The target was the uncharacterized protein TK0644 from Thermococcus kodakarensis.

Target sequence: MESEGRRVVHIGLPELTEEQIIEVGELAQRVVIKHVFDALNRSDVKDIEVTTRINRGETLDLELEVYLEVPVFVKVDVERLIDEAVEKAYAAVEKKLREIANEGQDKA

Starting nanobody, numbered sequentially along the chain: DVQLVESGGGLVQPGGSLRLSCAASGFTINSYTMGWFRQAPGKEREFIGSIAKGLRIFFYAVSEKGRFTISRDNSKNTLYLQMNSLRPEDTAVYYCAARSDRRYFIDLSYWGQGTLVTVSS

Co-folded model of the target and the binder:
């Protein structure tokens, strides 16, 4: 059995255009991927899957799900690595949301 | 010549399933972020989801979780949209699209001509 981990995180979004929603979701994905491959050689990643979903309910949510599998000989705490990647992605999304809000104020 | 051709649309009863195909020529789909969109009559185009170039990185924006699944078969240079548990509100023309790294889908490089999906009793 290989070492693997999976985590799902929900992020509440303010009202955004479809373009901005895509931009925010893709930013989160890029941050996760960059963090993982900054920490691991590509040959050490047996499988990686990142899924972003927009969930519509009482609020608009961005759901980020991360799966990472490495061979047993790769000495890394996969769950910690995923947690760090998700934390960085959340921070980047928060920063981007503030930039979007400021741009709207500047252009209004 | 770069071309995207959607197929697999048709008439289906509510609760049914369809798999749409998007055959690409003139470029390698694995080198682009590929996406699915739909447009119902009289409505604005709606982004369904995408798969990133080179990796299994998925984005879904349609509100109904898990009913739609995007996949890519690089050996056939074809993108797929598996649609399950179809509802009348899924009736639309479905389009695939390719995007370069430097543009949003709205400023897309390439679009297909669309395939009609009709969900009715």
């Amino acid at each position: 059995m290989e070492s693997e981990g999976r985590r799902v995180v929900h992020i509440g979004l303010p009202e955004l255009t479809e373009e901005q929603i895509i931009e925010v979701g893709e930013l989160a994905q890029r941050v996760v991927i960059k963090h993982v491959f900054d920490a691991l050689n590509r040959s050490d990643v047996k499988d990686i899957e990142v899924t972003t979903r927009i969930n519509r309910g009482e609020t608009l949510d961005l759901e980020l799900e991360v799966y990472l599998e490495v061979p047993v000989f790769v000495k890394v705490d996969v769950e910690r690595l995923i947690d760090e990647a998700v934390e960085k992605a959340y921070a980047a999304v928060e920063k981007k949301l503030r930039e979007i809000a400021n741009e709207g104020q500047d252009k209004a | 010549d770069v071309q995207l051709v959607e197929s697999g649309g048709g008439l289906v009863q509510p609760g049914g399933s369809l798999r749409l195909s998007c055959a690409a020529s003139g470029f390698t789909i694995n080198s682009y972020t590929m996406g699915w969109f739909r447009q119902a009559p009289g409505k604005e185009r709606e982004f369904i989801g995408s798969i990133a170039k080179g990796l299994r990185i998925f984005f879904y924006a349609v509100s109904e979780k898990g009913r739609f699944t995007i996949s890519r078969d690089n050996s056939k240079n074809t993108l797929y949209l598996q649609m399950n548990s179809l509802r009348p509100e899924d009736t639309a023309v479905y389009y695939c699209a390719a995007r370069s790294d430097r543009r949003y889908f709205i400023d897309l490089s390439y679009w297909g001509q669309g395939t009609l999906v009709t969900v009715s009793s």

All structures and mutation effects were inferred from predictions, not measured.

The first step mutated binder Arg56, in CDR2, to Asn. The arginine formed salt bridges with target Asp47 and Glu49. According to the model, the mutation probably diminished binding, and the starting design remained the baseline, the best design so far. Asn56 kept the packing against Glu49 and a backbone hydrogen bond to target Val50, but lost both salt bridges, a plausible cost.

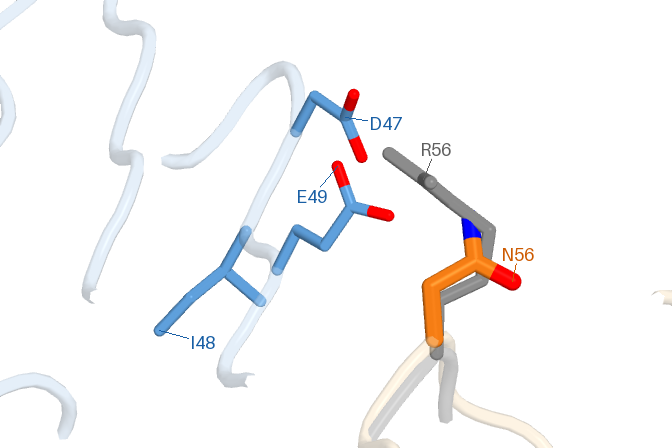
Binder Arg56 (gray) to Asn (orange), with target Asp47, Ile48 and Glu49 (blue). Dashes in these pictures mark polar contacts in a single prediction; the text counts only contacts that most of the models share.

Binder Phe59, which lay against target Ile21, Ile22, Gly25, Thr52 and Ile54, was next changed to Met. With Met59 in place, the target was predicted to be better engaged, and this variant became the baseline. Methionine contacted Ile22, Gly25, Glu26 and Ile54. Its flexible, nonpolar chain may have fitted between the target's helix and strand more easily than a rigid ring.

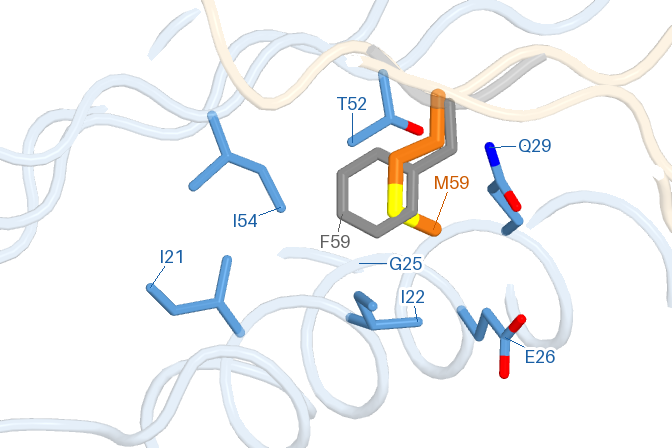
Phe59 to Met, with target Ile21, Ile22, Gly25, Glu26, Gln29, Thr52 and Ile54.

The third step changed binder Phe58 to Tyr. The phenylalanine rested on target Glu49 and Thr51, while its backbone hydrogen-bonded to Gln29, Val50 and Thr52. The mutation seemed inconsequential for predicted binding and was not kept. Tyrosine reproduced these contacts, suggesting that its hydroxyl added little.

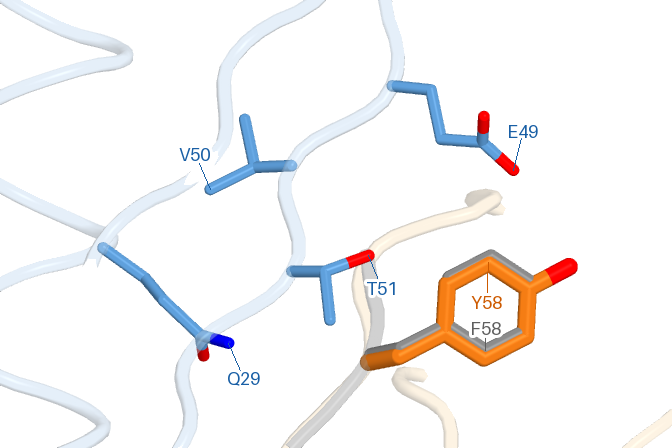
Phe58 to Tyr, with target Gln29, Glu49, Val50 and Thr51.

In CDR3, binder Tyr104, which only grazed target Glu19 and Glu23, was replaced by Trp. The variant was modelled as an about equally effective binder, and the baseline stood. Trp104 gained a backbone hydrogen bond to Glu19 and contact with target Ile22, without evident benefit.

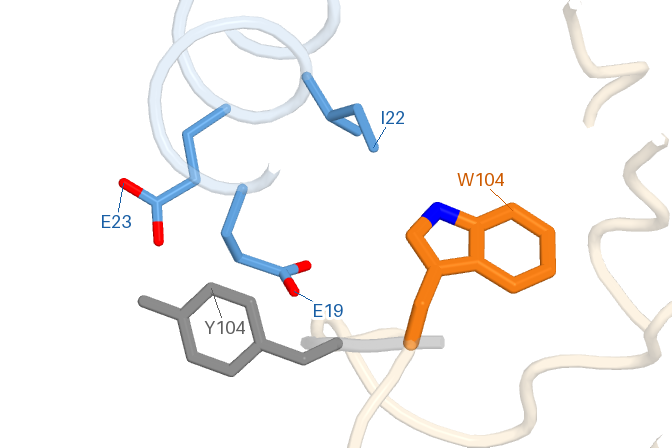
Tyr104 to Trp, with target Glu19, Ile22 and Glu23.

The fifth step combined binder Arg56 to Asn, Ile57 to Leu and Phe58 to Tyr. On the target, Arg56 paired with Asp47 and Glu49, Ile57 touched Gln29, Ile33 and Val50, and Phe58 lay over Glu49 and Thr51. Predicted binding improved, and all three mutations entered the baseline. The contacts did not explain the gain, being unchanged apart from the lost salt bridges. Leu57 was the only untried component, but its effect could not be separated from that of the combination.

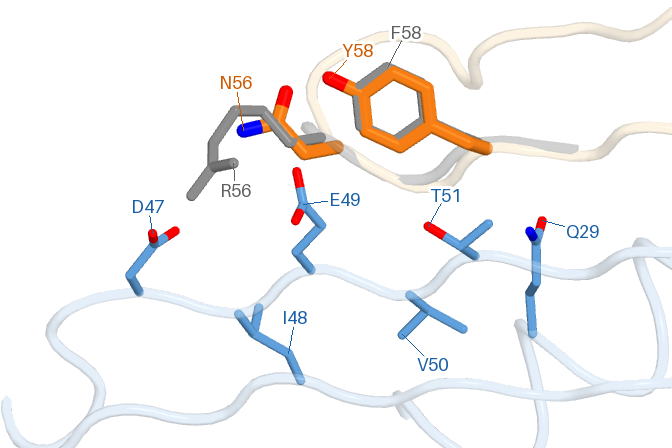
Phe58 to Tyr and Arg56 to Asn, with target Gln29, Asp47, Glu49 and Thr51.

Binder Leu57 to Gln, Met59 to Lys and Ile106 to His were then applied together. Leu57 contacted target Gln29, Ile33 and Val50, Met59 contacted Ile22, Gly25 and Glu26, and Ile106 touched Glu19. The model indicated greatly diminished binding, and the set was dropped. The binder could no longer be placed reliably. Putting polar or charged groups against nonpolar surface was a likely cause, though no single mutation could be blamed.

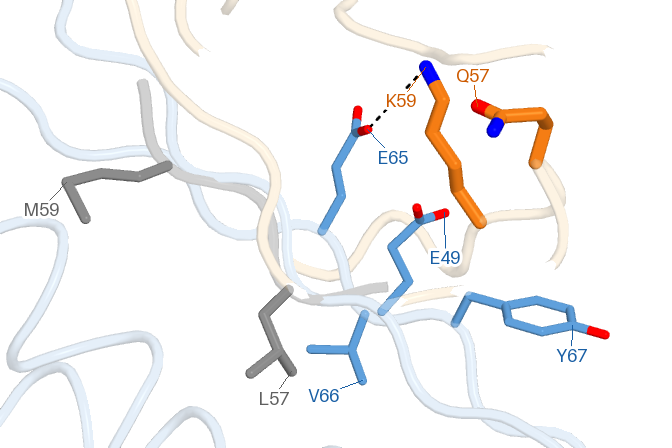
Met59 to Lys and Leu57 to Gln, with the earlier binder overlaid on the new pose and target Glu49, Glu65, Val66 and Tyr67.

The seventh step mutated binder Arg99, salt-bridged to target Glu26, to Ser. With Ser99, the target was predicted to be engaged about as well as by the baseline, which was retained. Serine made no consistent contact, but binder Arg102 and Arg103 now reached Glu26 and may have compensated.

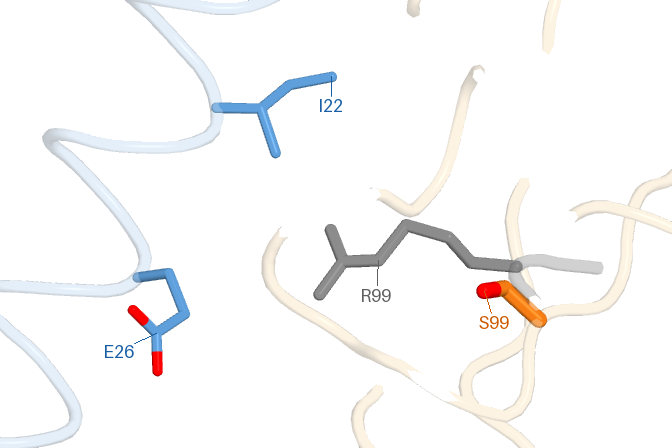
Arg99 to Ser, with target Ile22 and Glu26.

The next step joined binder Leu57 to Ile, Arg102 to Phe and Ile106 to Asp. Leu57 sat against target Gln29, Ile33 and Val50, Arg102 near the like-charged Arg30, and Ile106 against Glu19. The combination appeared unfavorable to computed binding and was discarded. Ile57 kept the same partners and Phe102 lay against Arg30, but Asp106 had no lasting contact, and binder Met59 lost target Ile22. Repulsion between Asp106 and the acidic helix may have contributed, although that mutation was not isolated.

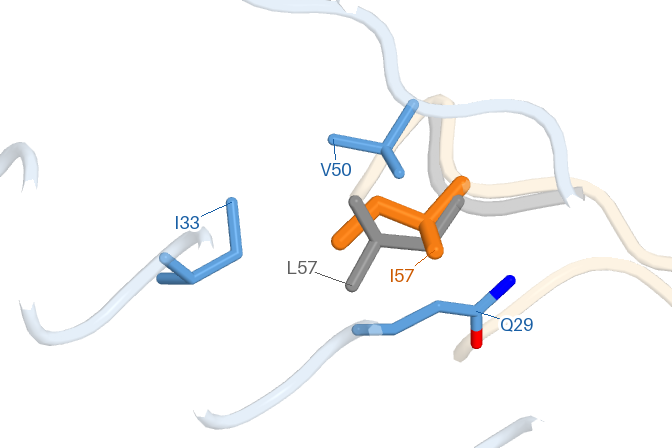
Leu57 to Ile, with target Gln29, Ile33 and Val50.

Binder Arg99, still paired with target Glu26, was then changed to Ile. This variant was predicted to be a weaker binder, so arginine stayed. Like serine, isoleucine lost the salt bridge, but this time no other arginine gained contact with Glu26, which may account for the difference.

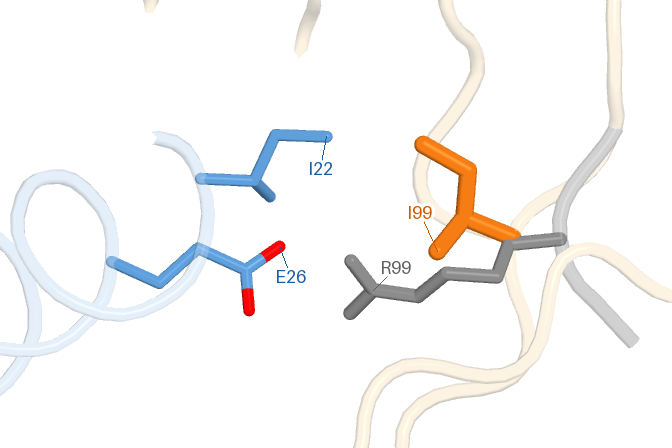
Arg99 to Ile, with target Ile22 and Glu26.

The tenth step changed binder Asn56 to Trp, Tyr58 to Asn and Met59 to Leu. Asn56 and Tyr58 ran along the target strand from Glu49 to Thr52, and Met59 faced the helix at Ile22, Gly25 and Glu26. Predicted binding deteriorated sharply, and the baseline was unchanged. No dependable pose emerged. Loss of the ring at 58, added bulk at 56 or branching at 59 could each have disturbed the fit.

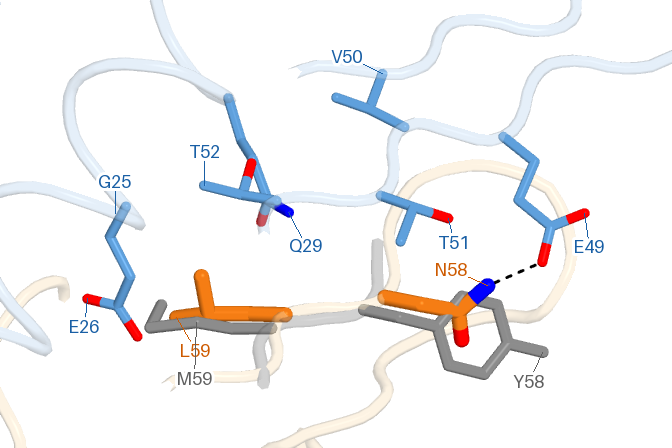
Tyr58 to Asn and Met59 to Leu, with target Gly25, Glu26, Gln29 and Glu49 through Thr52.

Binder Tyr58 to Thr, Met59 to Glu and Ile106 to Arg followed. Tyr58 covered target Glu49 and Thr51, Met59 met Ile22, Gly25 and Glu26, and Ile106 met Glu19. From what the model showed, binding was much diminished, and none was kept. The binder's placement was too uncertain to assign contacts. A carboxylate beside Ile22 and Glu26 would probably be costly, but the other mutations may have shared responsibility.

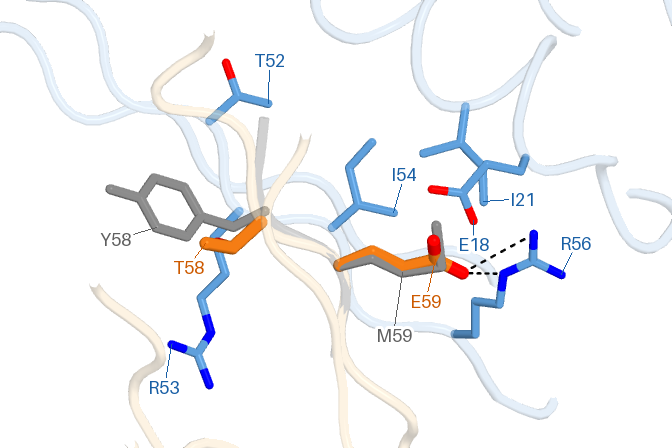
Met59 to Glu and Tyr58 to Thr, with the earlier binder overlaid on the new pose and target Glu18, Ile21, Thr52, Arg53 and Ile54.

The twelfth step returned binder Met59, in contact with target Ile22, Gly25 and Glu26, to Phe. With the ring restored, modelled engagement was worse, and methionine was retained. Phe59 regained target Ile21, Thr52 and Ile54 but lost Glu26. Methionine was thus preferred in two backgrounds, suggesting that fit mattered more here than breadth of contact.

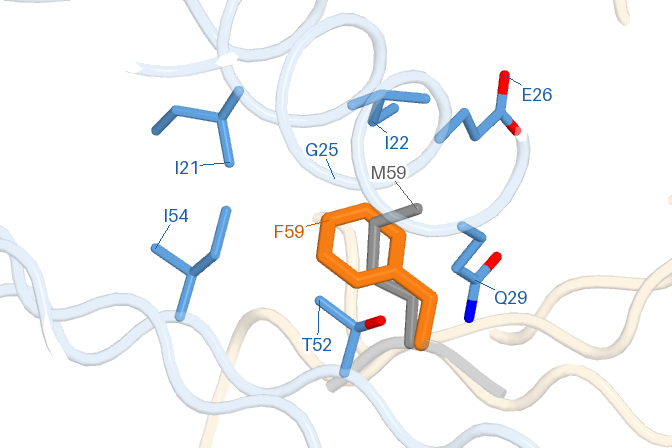
Met59 to Phe, with target Ile21, Ile22, Gly25, Glu26, Gln29, Thr52 and Ile54.

Binder Arg103, which had no persistent target contact, was next mutated to Ser. This seemed slightly favorable to predicted binding, and Ser103 joined the baseline. Serine also lacked a steady partner, so the contacts left the small gain unexplained.

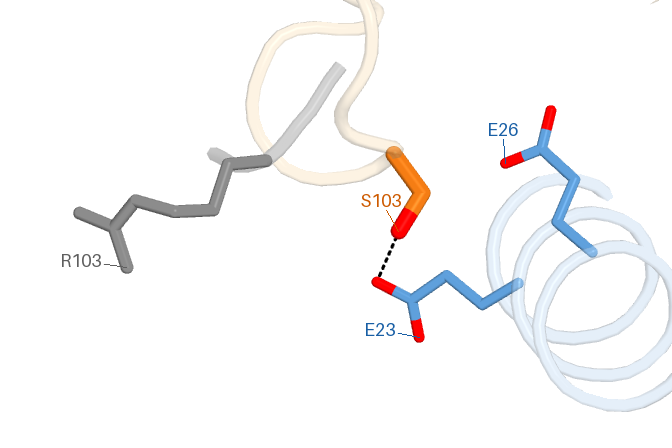
Arg103 to Ser, with the earlier binder overlaid on the new pose and target Glu23 and Glu26.

The unengaged binder Ser103 was then changed to Tyr. The variant was computed to bind about equally well and was not adopted. Despite its size, tyrosine found no regular contact either, consistent with a position outside the core interface.

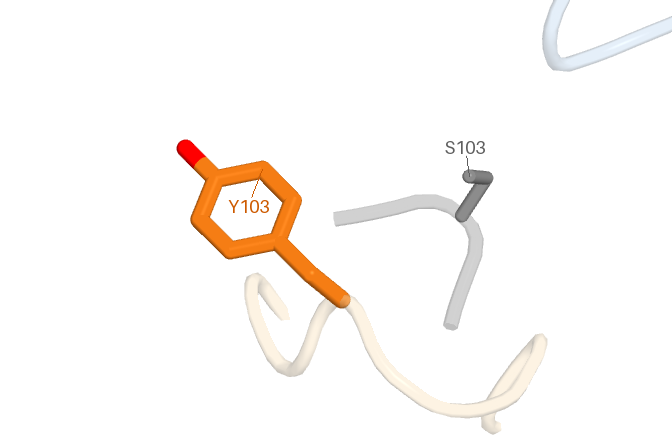
Ser103 to Tyr, with the earlier binder overlaid on the new pose and no target residue near enough to draw.

The fifteenth step changed the same serine to Gly. Predicted binding held steady, and Ser103 remained. Glycine only brushed target Glu19, implying that no side chain was needed there.

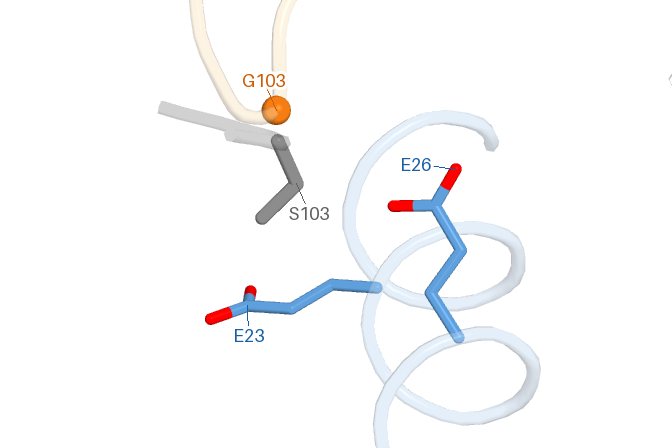
Ser103 to Gly, with target Glu23 and Glu26.

Binder Asn56, which touched target Glu49 and shared a backbone hydrogen bond with Val50, was mutated to Asp. The model suggested essentially no effect on binding, and Asn56 was kept. Aspartate preserved both contacts while bringing negative charge close to target Asp47 and Glu49. In this background, backbone pairing apparently mattered more than charge.

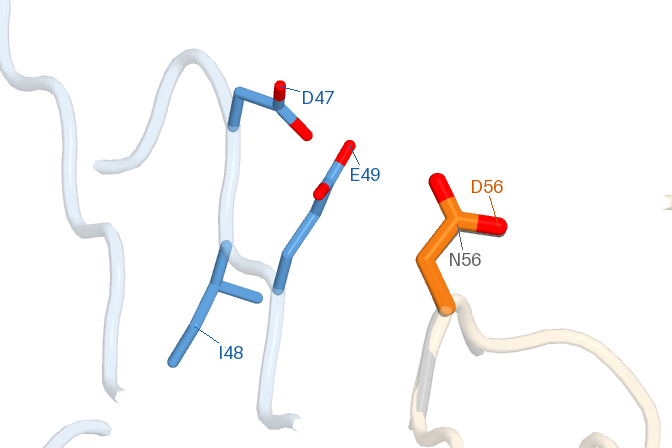
Asn56 to Asp, with target Asp47, Ile48 and Glu49.

The best design overall carried Arg56 to Asn, Ile57 to Leu, Phe58 to Tyr, Phe59 to Met and Arg103 to Ser. It was predicted to bind far better than the start, with a confidently modelled interface.

Final sequence: DVQLVESGGGLVQPGGSLRLSCAASGFTINSYTMGWFRQAPGKEREFIGSIAKGLNLYMYAVSEKGRFTISRDNSKNTLYLQMNSLRPEDTAVYYCAARSDRSYFIDLSYWGQGTLVTVSS

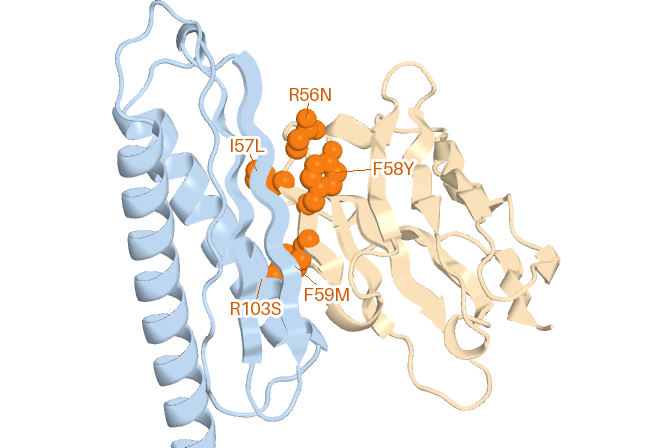
The final complex, with the target pale blue, the binder pale orange and the mutated side chains as orange spheres.

The predictions favored a binder that paired its backbone with the target's strand, through binder positions 56, 58, 60 and 62 against target Val50, Thr52 and Ile54. Along this segment, they supported an aliphatic residue at 57 against target Ile33 and Val50, an aromatic ring at 58 over target Thr51, and Met rather than Phe at 59 beside target Ile22 and Gly25. Position 56 accepted Asn or Asp. Binder Arg45 and Phe47, neither of them varied, met the helix around target Glu18, and keeping an arginine near target Glu26 appeared useful. Positions 103 and 104 tolerated the substitutions tried. The predictions disfavored Ile at 99 and combinations that put charge at 59, removed the ring at 58 or replaced Ile106 with a polar or charged residue.